The target is an AraC family transcriptional regulator from Lachnospiraceae, possibly a single domain of it.

Target sequence: MPDLTKHNIPVAVINIIEWIRLYYNQPLTVQELAEMFGYNPTYLSSLFKKYTGYPLINYINRTRIAISKNLLINDITLKVRTIGKLCGFQDEKLFMKVFKKIEGITPTQYRDTFSHKHMNR

Starting nanobody, numbered sequentially along the chain: QVQLQESGGGLVQAGGSLRLSCAASERNLKFYAVGWFRQAPGREREFLAQIAPYGGKTYYAESVKDRTTISRDNAKNTVYLEMNNLNADDTGIYFCAAERPRFGRKRGEYDYWGQGTQVTVSS

In silico complex, binder last:
């Protein structure tokens, strides 16, 4: 997650980060976010990456994955596909791909690893 | 800028129902919290209901909660207020308002207002 304590972060970037924190599970696009806050989409994309280190879509996906990790270990009865949907992924295959890209393991492997660690197998 | 237009007002019989619409023409209302308010002559503007962005949570003033429903239809870019069991105290000008997507201390301050639609309840 980017360090929001950085000095002089533009209000535009802060507003988008806060919006993503609240509405990560909704359809989010660069175009709509730029329009909603009154910015040119290309400008917003470059500004966002400059101050966060991530392209906007990658930041959204990372936020969604962070939430999914909590769901995977805190509610073991929730199916992996349901967790992906609750976090805003349109299909299970995309969720699995993005999760593995970011975490290095699948959602199921993540759940098994941390559940086993907490239980001292 | 968000331009809001209320419709559906007019004369209603006591005990009847109203259904008001709040439509926007230039901005997508799904990104805004939208509220309904009313103002009777000589009285302060009264909050009635609010619906969160996207189709989220609804909030109602306690005085009207049991007979009022706020909803949105994002495909029509419209927010609705339905109120049943009307009485004379419901007479007034009804306004919709949208809260711009911002964060800070002034949550609940609405930035854009419609011109209002008159509702008159008769016996």
């Amino acid at each position: 997650m980017p360090d929001l304590t950085k000095h002089n972060i533009p209000v535009a970037v802060i507003n988008i980060i806060e919006w993503i924190r609240l509405y990560y599970n909704q359809p989010l696009t660069v175009q709509e976010l730029a329009e909603m806050f009154g910015y040119n989409p290309t400008y917003l994309s470059s500004l966002f990456k400059k101050y966060t280190g991530y392209p906007l879509i990658n930041y959204i996906n990372r936020t969604r994955i962070a939430i999914s990790k909590n769901l995977l270990i805190n509610d073991i009865t929730l199916k992996v596909r349901t967790i992906g949907k609750l976090c805003g992924f349109q299909d299970e295959k995309l969720f699995m791909k993005v999760f593995k890209k970011i975490e290095g393991i699948t959602p199921t492997q993540y759940r098994d690893t941390f559940s086993h660690k907490h239980m001292n197998r | 800028q968000v331009q809001l237009q209320e419709s559906g007002g007019g004369l209603v019989q006591a005990g009847g129902s109203l259904r008001l619409s709040c439509a926007a023409s230039e901005r997508n209302l799904k990104f805004y919290a939208v509220g309904w308010f009313r103002q009777a002559p000589g009285r302060e503007r009264e909050f009635l209901a609010q619906i969160a962005p996207y189709g989220g949570k609804t909030y109602y003033a306690e005085s009207v909660k049991d007979r009022t429903t706020i909803s949105r239809d994002n495909a029509k870019n419209t927010v609705y207020l339905e109120m049943n069991n009307l009485n004379a105290d419901d007479t007034g000008i009804y306004f919709c308002a949208a809260e711009r997507p911002r964060f800070g201390r002034k949550r609940g301050e609405y930035d854009y207002w419609g011109q209002g639609t008159q509702v008159t309840v008769s016996s």

Nothing here was measured: all structures and effects on binding are a model's predictions.

## Candidate 1

What happens with F103N, which puts a small amide in place of a ring in the binder's CDR3?

Prediction: It scores about level with the starting design. Phe103 rests against the target's Asn15, Glu18, Trp19 and Leu22, whereas Asn103 only grazes Asn15 and Glu18. The binder's Arg27 also loses its hydrogen bond to the backbone of target Glu35. These losses cost little, suggesting that the ring contributes less than its contacts imply. The start remains the running best.

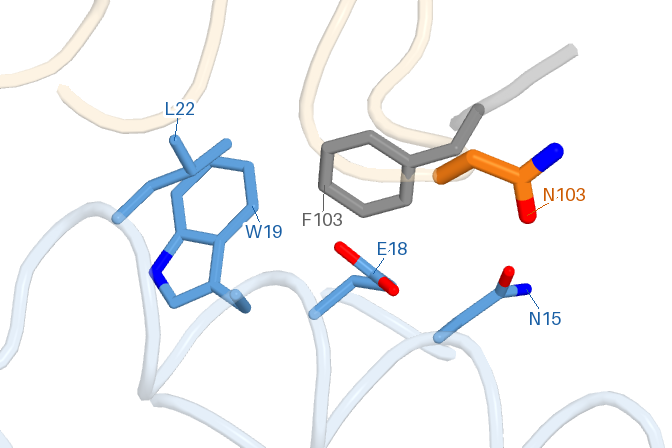
F103N beside target Asn15, Glu18, Trp19 and Leu22, with the old side chain gray, the new one orange and target residues blue. Throughout, dashed lines are the polar contacts of just the one model drawn; the discussion ignores those that don't recur across predictions.

## Candidate 2

How does the binder respond to F31D, an acid in CDR1?

Prediction: Predicted affinity falls steeply. Phe31 lies against the target's Glu32 and Met36, and with Asp31 the model finds no reliable pose. Aspartate probably offers too little nonpolar surface to the methionine while bringing negative charge near the glutamate. Phe31 stays.

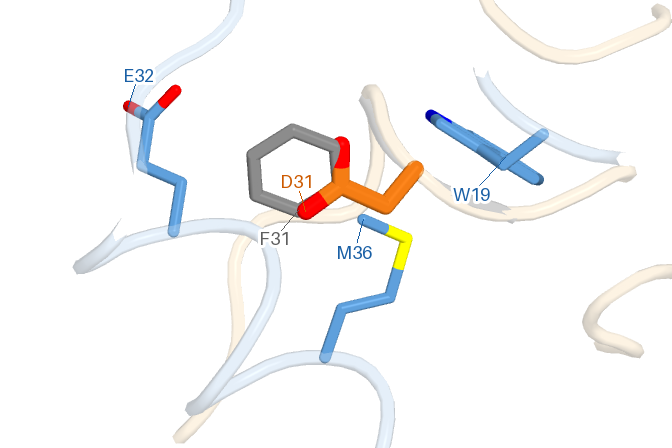
F31D laid onto the earlier pose, with target Trp19, Glu32 and Met36.

## Candidate 3

What does Y54H, one ring for another in CDR2, do?

Prediction: It comes out far behind in the prediction. Tyr54 hydrogen-bonds to the target's Trp19 and packs against Trp19, Tyr23 and Gln26. The histidine variant cannot be placed with confidence. Its smaller, more polar ring may be unable to supply both the packing and the hydrogen bond, and Tyr54 is retained.

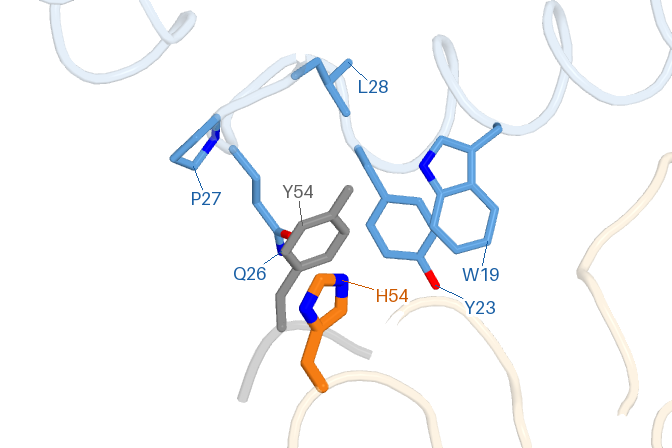
Y54H among target Trp19, Tyr23, Gln26, Pro27 and Leu28.

## Candidate 4

What follows from K30M in CDR1, P53Y in CDR2, and P101G and F103L in CDR3?

Prediction: Together they are predicted to weaken binding. Methionine cannot make the salt bridge from binder Lys30 to target Glu32. The set also replaces Pro53, which sits on the target's Trp19 and Tyr23, Pro101, which sits on Trp19 and Met36, and the Phe103 ring. No dependable pose emerges, no single replacement can be blamed, and all are dropped.

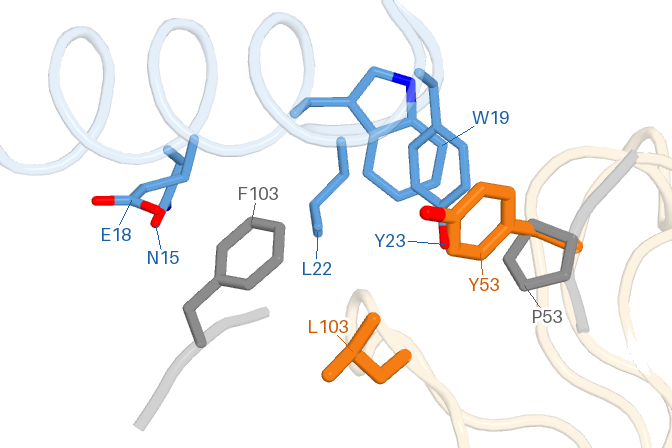
F103L and P53Y laid onto the earlier pose, with target Asn15, Glu18, Trp19, Leu22 and Tyr23.

## Candidate 5

Where does P101W, a large ring in CDR3, leave the design?

Prediction: Predicted affinity hardly moves. Pro101 contacts the target's Trp19 and Met36; Trp101 instead covers Asn15, Glu18, Trp19 and Leu22, the patch Phe103 occupied. Binder Phe103 gives up Trp19 and Leu22 and picks up Ile14. The tryptophan seems mostly to displace its neighbor, and it is not adopted.

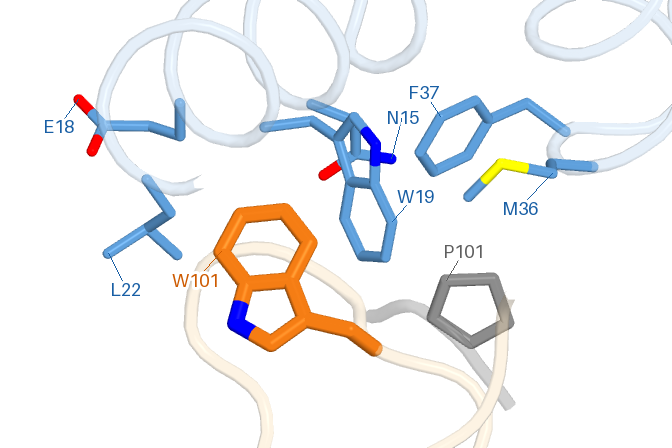
P101W with target Asn15, Glu18, Trp19, Leu22, Met36 and Phe37.

## Candidate 6

How does P53I, a branched hydrocarbon in CDR2, fare?

Prediction: It scores below the running best. Pro53 nestles against the target's Trp19 and Tyr23, while the isoleucine variant has no trustworthy pose. Both side chains are nonpolar, so proline's compact shape or its restraint of the loop backbone may be what matters. Pro53 stays.

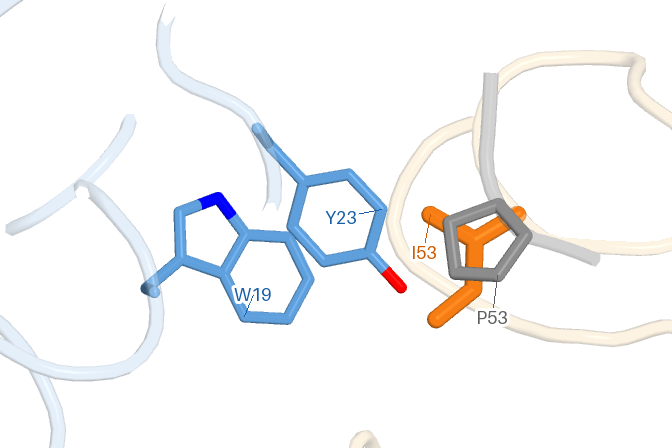
P53I next to target Trp19 and Tyr23.

## Candidate 7

What is the effect of F31W, which enlarges a CDR1 ring?

Prediction: It is predicted to strengthen binding. Trp31 keeps phenylalanine's contacts with the target's Glu32 and Met36 and extends to Glu35. The broader ring plausibly covers more of this helix, including the methionine and the nonpolar stems of the glutamates, without adding charge. This becomes the running best.

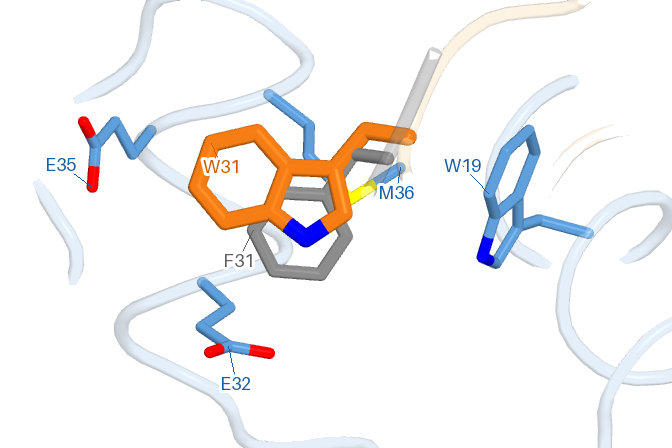
F31W against target Trp19, Glu32, Glu35 and Met36.

## Candidate 8

What comes of Y54N, an amide in CDR2?

Prediction: It scores far below the running best. Tyr54's hydrogen bond to target Trp19 and its packing on Trp19, Tyr23 and Gln26 give way to an uncertain pose. Asparagine can form hydrogen bonds but, like histidine, is shorter and more polar. Both results suggest that this site needs tyrosine's reach and broad face, so it stays.

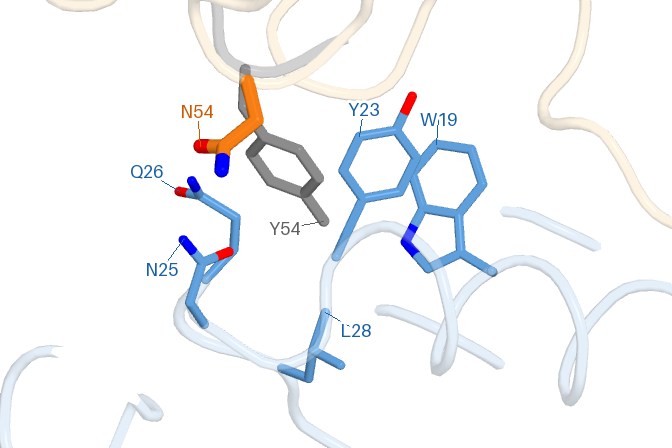
Y54N laid onto the earlier pose, with target Trp19, Tyr23, Asn25, Gln26 and Leu28.

## Candidate 9

How do R27Y and W31I in CDR1 combine with A52M and P53W in CDR2?

Prediction: The combination comes out behind in the prediction. The binder also adopts a different pose. Ile31 leaves the Glu32, Glu35 and Met36 patch that Trp31 covered and only brushes the target's Trp19, Leu22 and Tyr23. Trp53 packs on Trp19 and Met36, where proline had Trp19 and Tyr23.

Binder Tyr27 loses arginine's faint contact with Glu35 and Met36, while Met52 skims Met36, which alanine did not reach. The new arrangement apparently fails to make up for the old one, though the individual effects cannot be separated. None is kept.

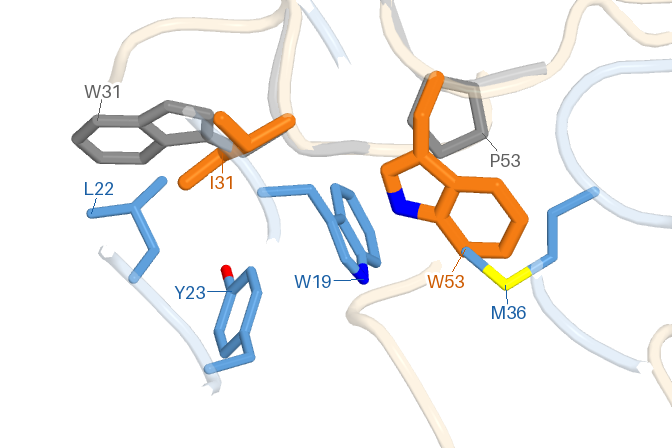
W31I and P53W with the old binder laid onto the new pose, beside target Trp19, Leu22, Tyr23 and Met36.

## Candidate 10

What does R102K, an exchange of positive residues in CDR3, change?

Prediction: The two designs score about the same. Arg102 only grazes the target's Asn15, and Lys102 has no lasting contact. A backbone hydrogen bond from binder Phe103 to Asn15, present in the running best, also disappears with little effect. Position 102 looks peripheral, and arginine remains.

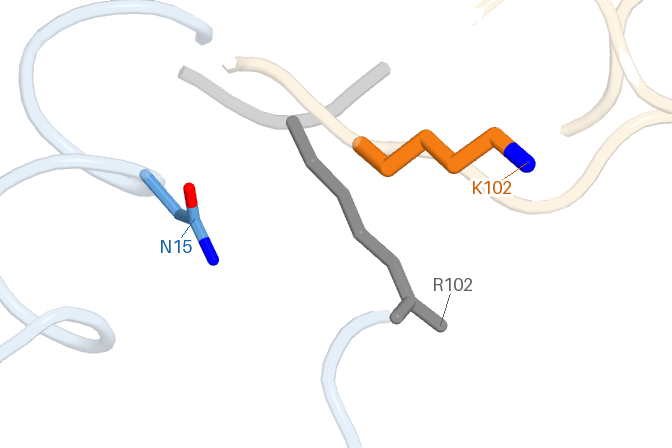
R102K near target Asn15.

## Candidate 11

What happens when R100W turns a charged CDR3 residue into an aromatic one?

Prediction: Predicted affinity rises. Arg100 has no stable contact with the target, but Trp100 packs against Met36 and Phe37. Elsewhere, binder Trp31 gains a hydrogen bond to target Glu32, and Tyr54 gains contact with target Leu28. Methionine and phenylalanine are good nonpolar partners for an indole ring, so covering them likely explains much of the gain. Trp100 joins Trp31 in the running best.

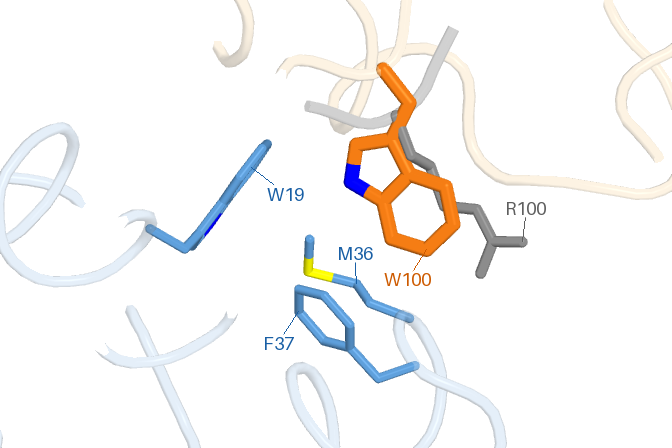
R100W with target Trp19, Met36 and Phe37.

## Candidate 12

What results from W31R in CDR1, P53L and Y54N in CDR2, and P101M in CDR3?

Prediction: The set is predicted to weaken binding greatly. No convincing pose remains. The binder gives up Trp31 on the target's Glu32, Glu35 and Met36, Pro53 on Trp19 and Tyr23, and Tyr54 with its hydrogen bond and packing. Pro101 by now only skims Trp19 and Tyr23. Y54N was very costly alone and might be enough to explain this, but the others may contribute. The running best stands.

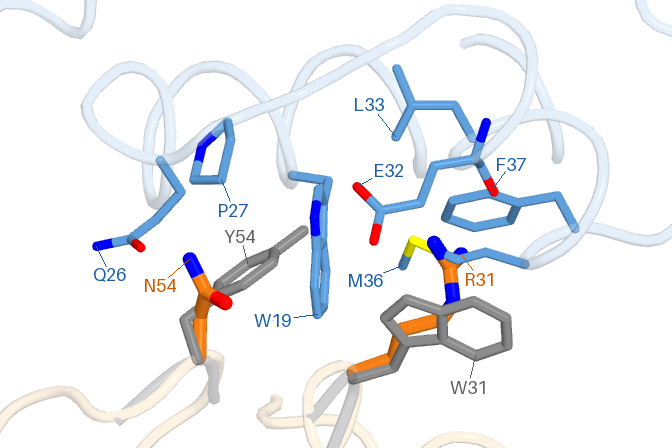
Y54N and W31R laid onto the earlier pose, with target Trp19, Gln26, Pro27, Glu32, Leu33, Met36 and Phe37.

## Candidate 13

How does K106P, a proline farther along CDR3, compare?

Prediction: It comes out roughly even in the prediction. Neither Lys106 nor Pro106 holds a contact with the target, and binder Tyr54 loses its touch on target Leu28 at no evident cost. Restraining the backbone here seems to offer nothing, so Lys106 stays.

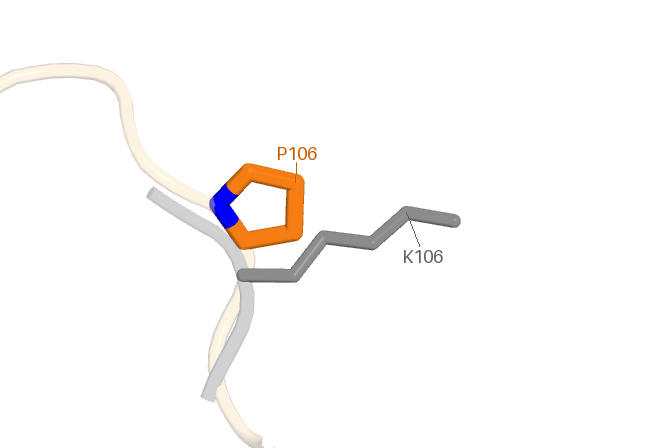
K106P, with no target residue close enough to be drawn.

## Candidate 14

What do N28K in CDR1, A52E in CDR2, and P101I and F103W in CDR3 do together?

Prediction: They score above the running best. Binder Lys28 forms a salt bridge with target Glu35, where Asn28 had no steady partner. Glu52 lightly touches Tyr23, which alanine did not, and Ile101 adds Leu22 to proline's glancing contacts with Trp19 and Tyr23. Trp103 does what Phe103 does in the running best, packing on Ile14 and hydrogen-bonding through its backbone to Asn15.

The charge pair is the most visible addition and a plausible contributor, but no variant isolates it. All four replacements are carried forward.

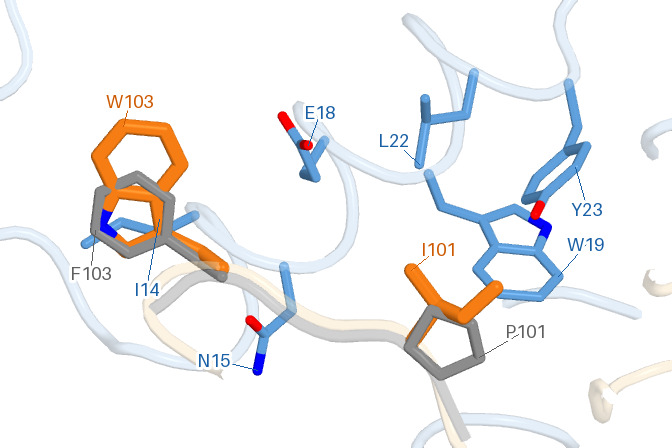
F103W and P101I with target Ile14, Asn15, Glu18, Trp19, Leu22 and Tyr23.

## Candidate 15

How does the design respond to R27S, K28R and W31Q in CDR1, with P53G in CDR2?

Prediction: Predicted affinity falls sharply. In the running best, Arg27 hydrogen-bonds to the backbone of target Met36, Lys28 pairs with Glu35, Trp31 covers Glu32, Glu35 and Met36, and Pro53 rests on Trp19 and Tyr23. The variant has no well-defined pose. Arg28 preserves the charge, so lost packing and a looser CDR2 are reasonable suspects, though neither is isolated. The set is discarded.

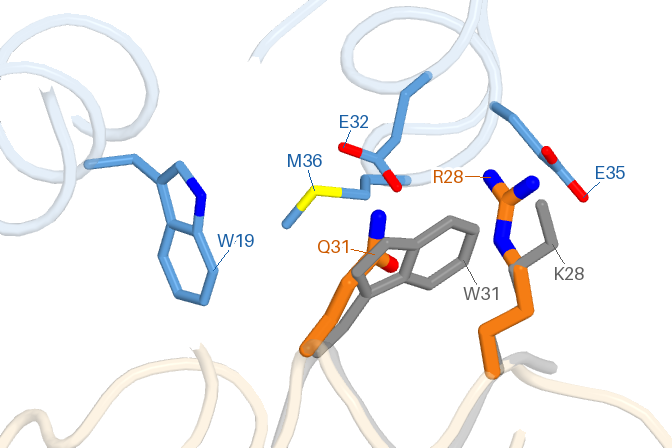
W31Q and K28R laid onto the earlier pose, with target Trp19, Glu32, Glu35 and Met36.

## Candidate 16

What does P53M, a flexible nonpolar side chain in CDR2, bring?

Prediction: It comes out well behind in the prediction, by a large margin. Proline's fit against the target's Trp19 and Tyr23 gives way to a complex the model cannot settle. As with isoleucine, being hydrophobic appears insufficient without proline's shape and rigidity. Pro53 is retained.

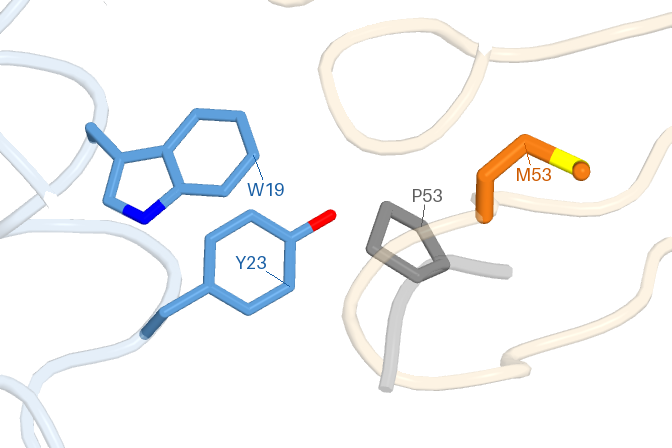
P53M beside target Trp19 and Tyr23.

## Candidate 17

What happens when W31F returns this CDR1 position to its starting residue?

Prediction: It is predicted to weaken binding. Phe31 keeps the target's Glu32 and Met36 and touches Trp19, but loses tryptophan's contact with Glu35. This mirrors candidate 7 in a changed background and supports the inference that the wider ring suits this helix better. Trp31 stays.

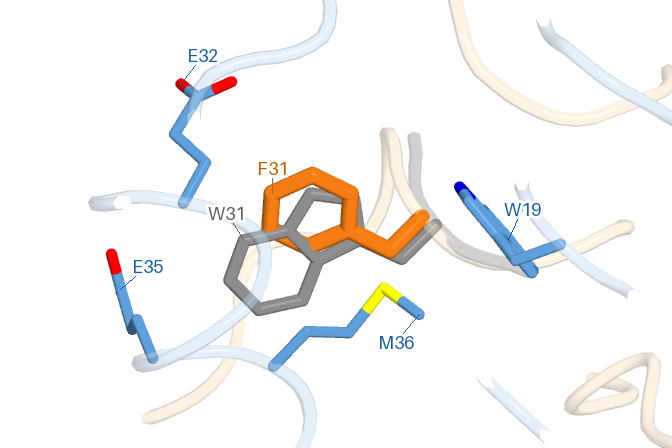
W31F with target Trp19, Glu32, Glu35 and Met36.

## The resulting design

The overall best is candidate 14, carrying N28K, F31W, A52E, R100W, P101I and F103W. It scores far above the start in the prediction, with moderate confidence in its modelled interface.

Its sequence: QVQLQESGGGLVQAGGSLRLSCAASERKLKWYAVGWFRQAPGREREFLAQIEPYGGKTYYAESVKDRTTISRDNAKNTVYLEMNNLNADDTGIYFCAAEWIRWGRKRGEYDYWGQGTQVTVSS

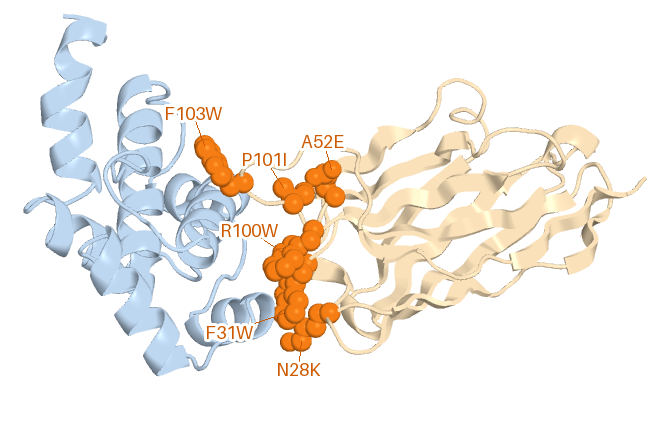
The whole final complex, with the target pale blue, the binder pale orange and side chains that differ from the start as orange spheres.

## What this target wants

The predictions favor a binder that covers two mostly helical patches. On the target's Trp19 and Tyr23, they favor compact, rigid Pro53 and Tyr54, which both packs and hydrogen-bonds. Around Met36, they favor broad aromatic rings: Trp31 across Glu32, Glu35 and Met36, and Trp100 on Met36 and Phe37.

Positive binder side chains complement the acidic edge, Lys30 pairing with Glu32 and Lys28 with Glu35, while Arg27 bonds to the Met36 backbone. None of these was changed alone, so their value is less certain. Trp103 reaches the target's Ile14 and Asn15, but single replacements at binder positions 101, 102, 103 and 106 made little difference.

The predictions argue against an acid or a smaller ring at binder position 31, shorter polar residues at 54, and exchanging Pro53, even for another nonpolar residue.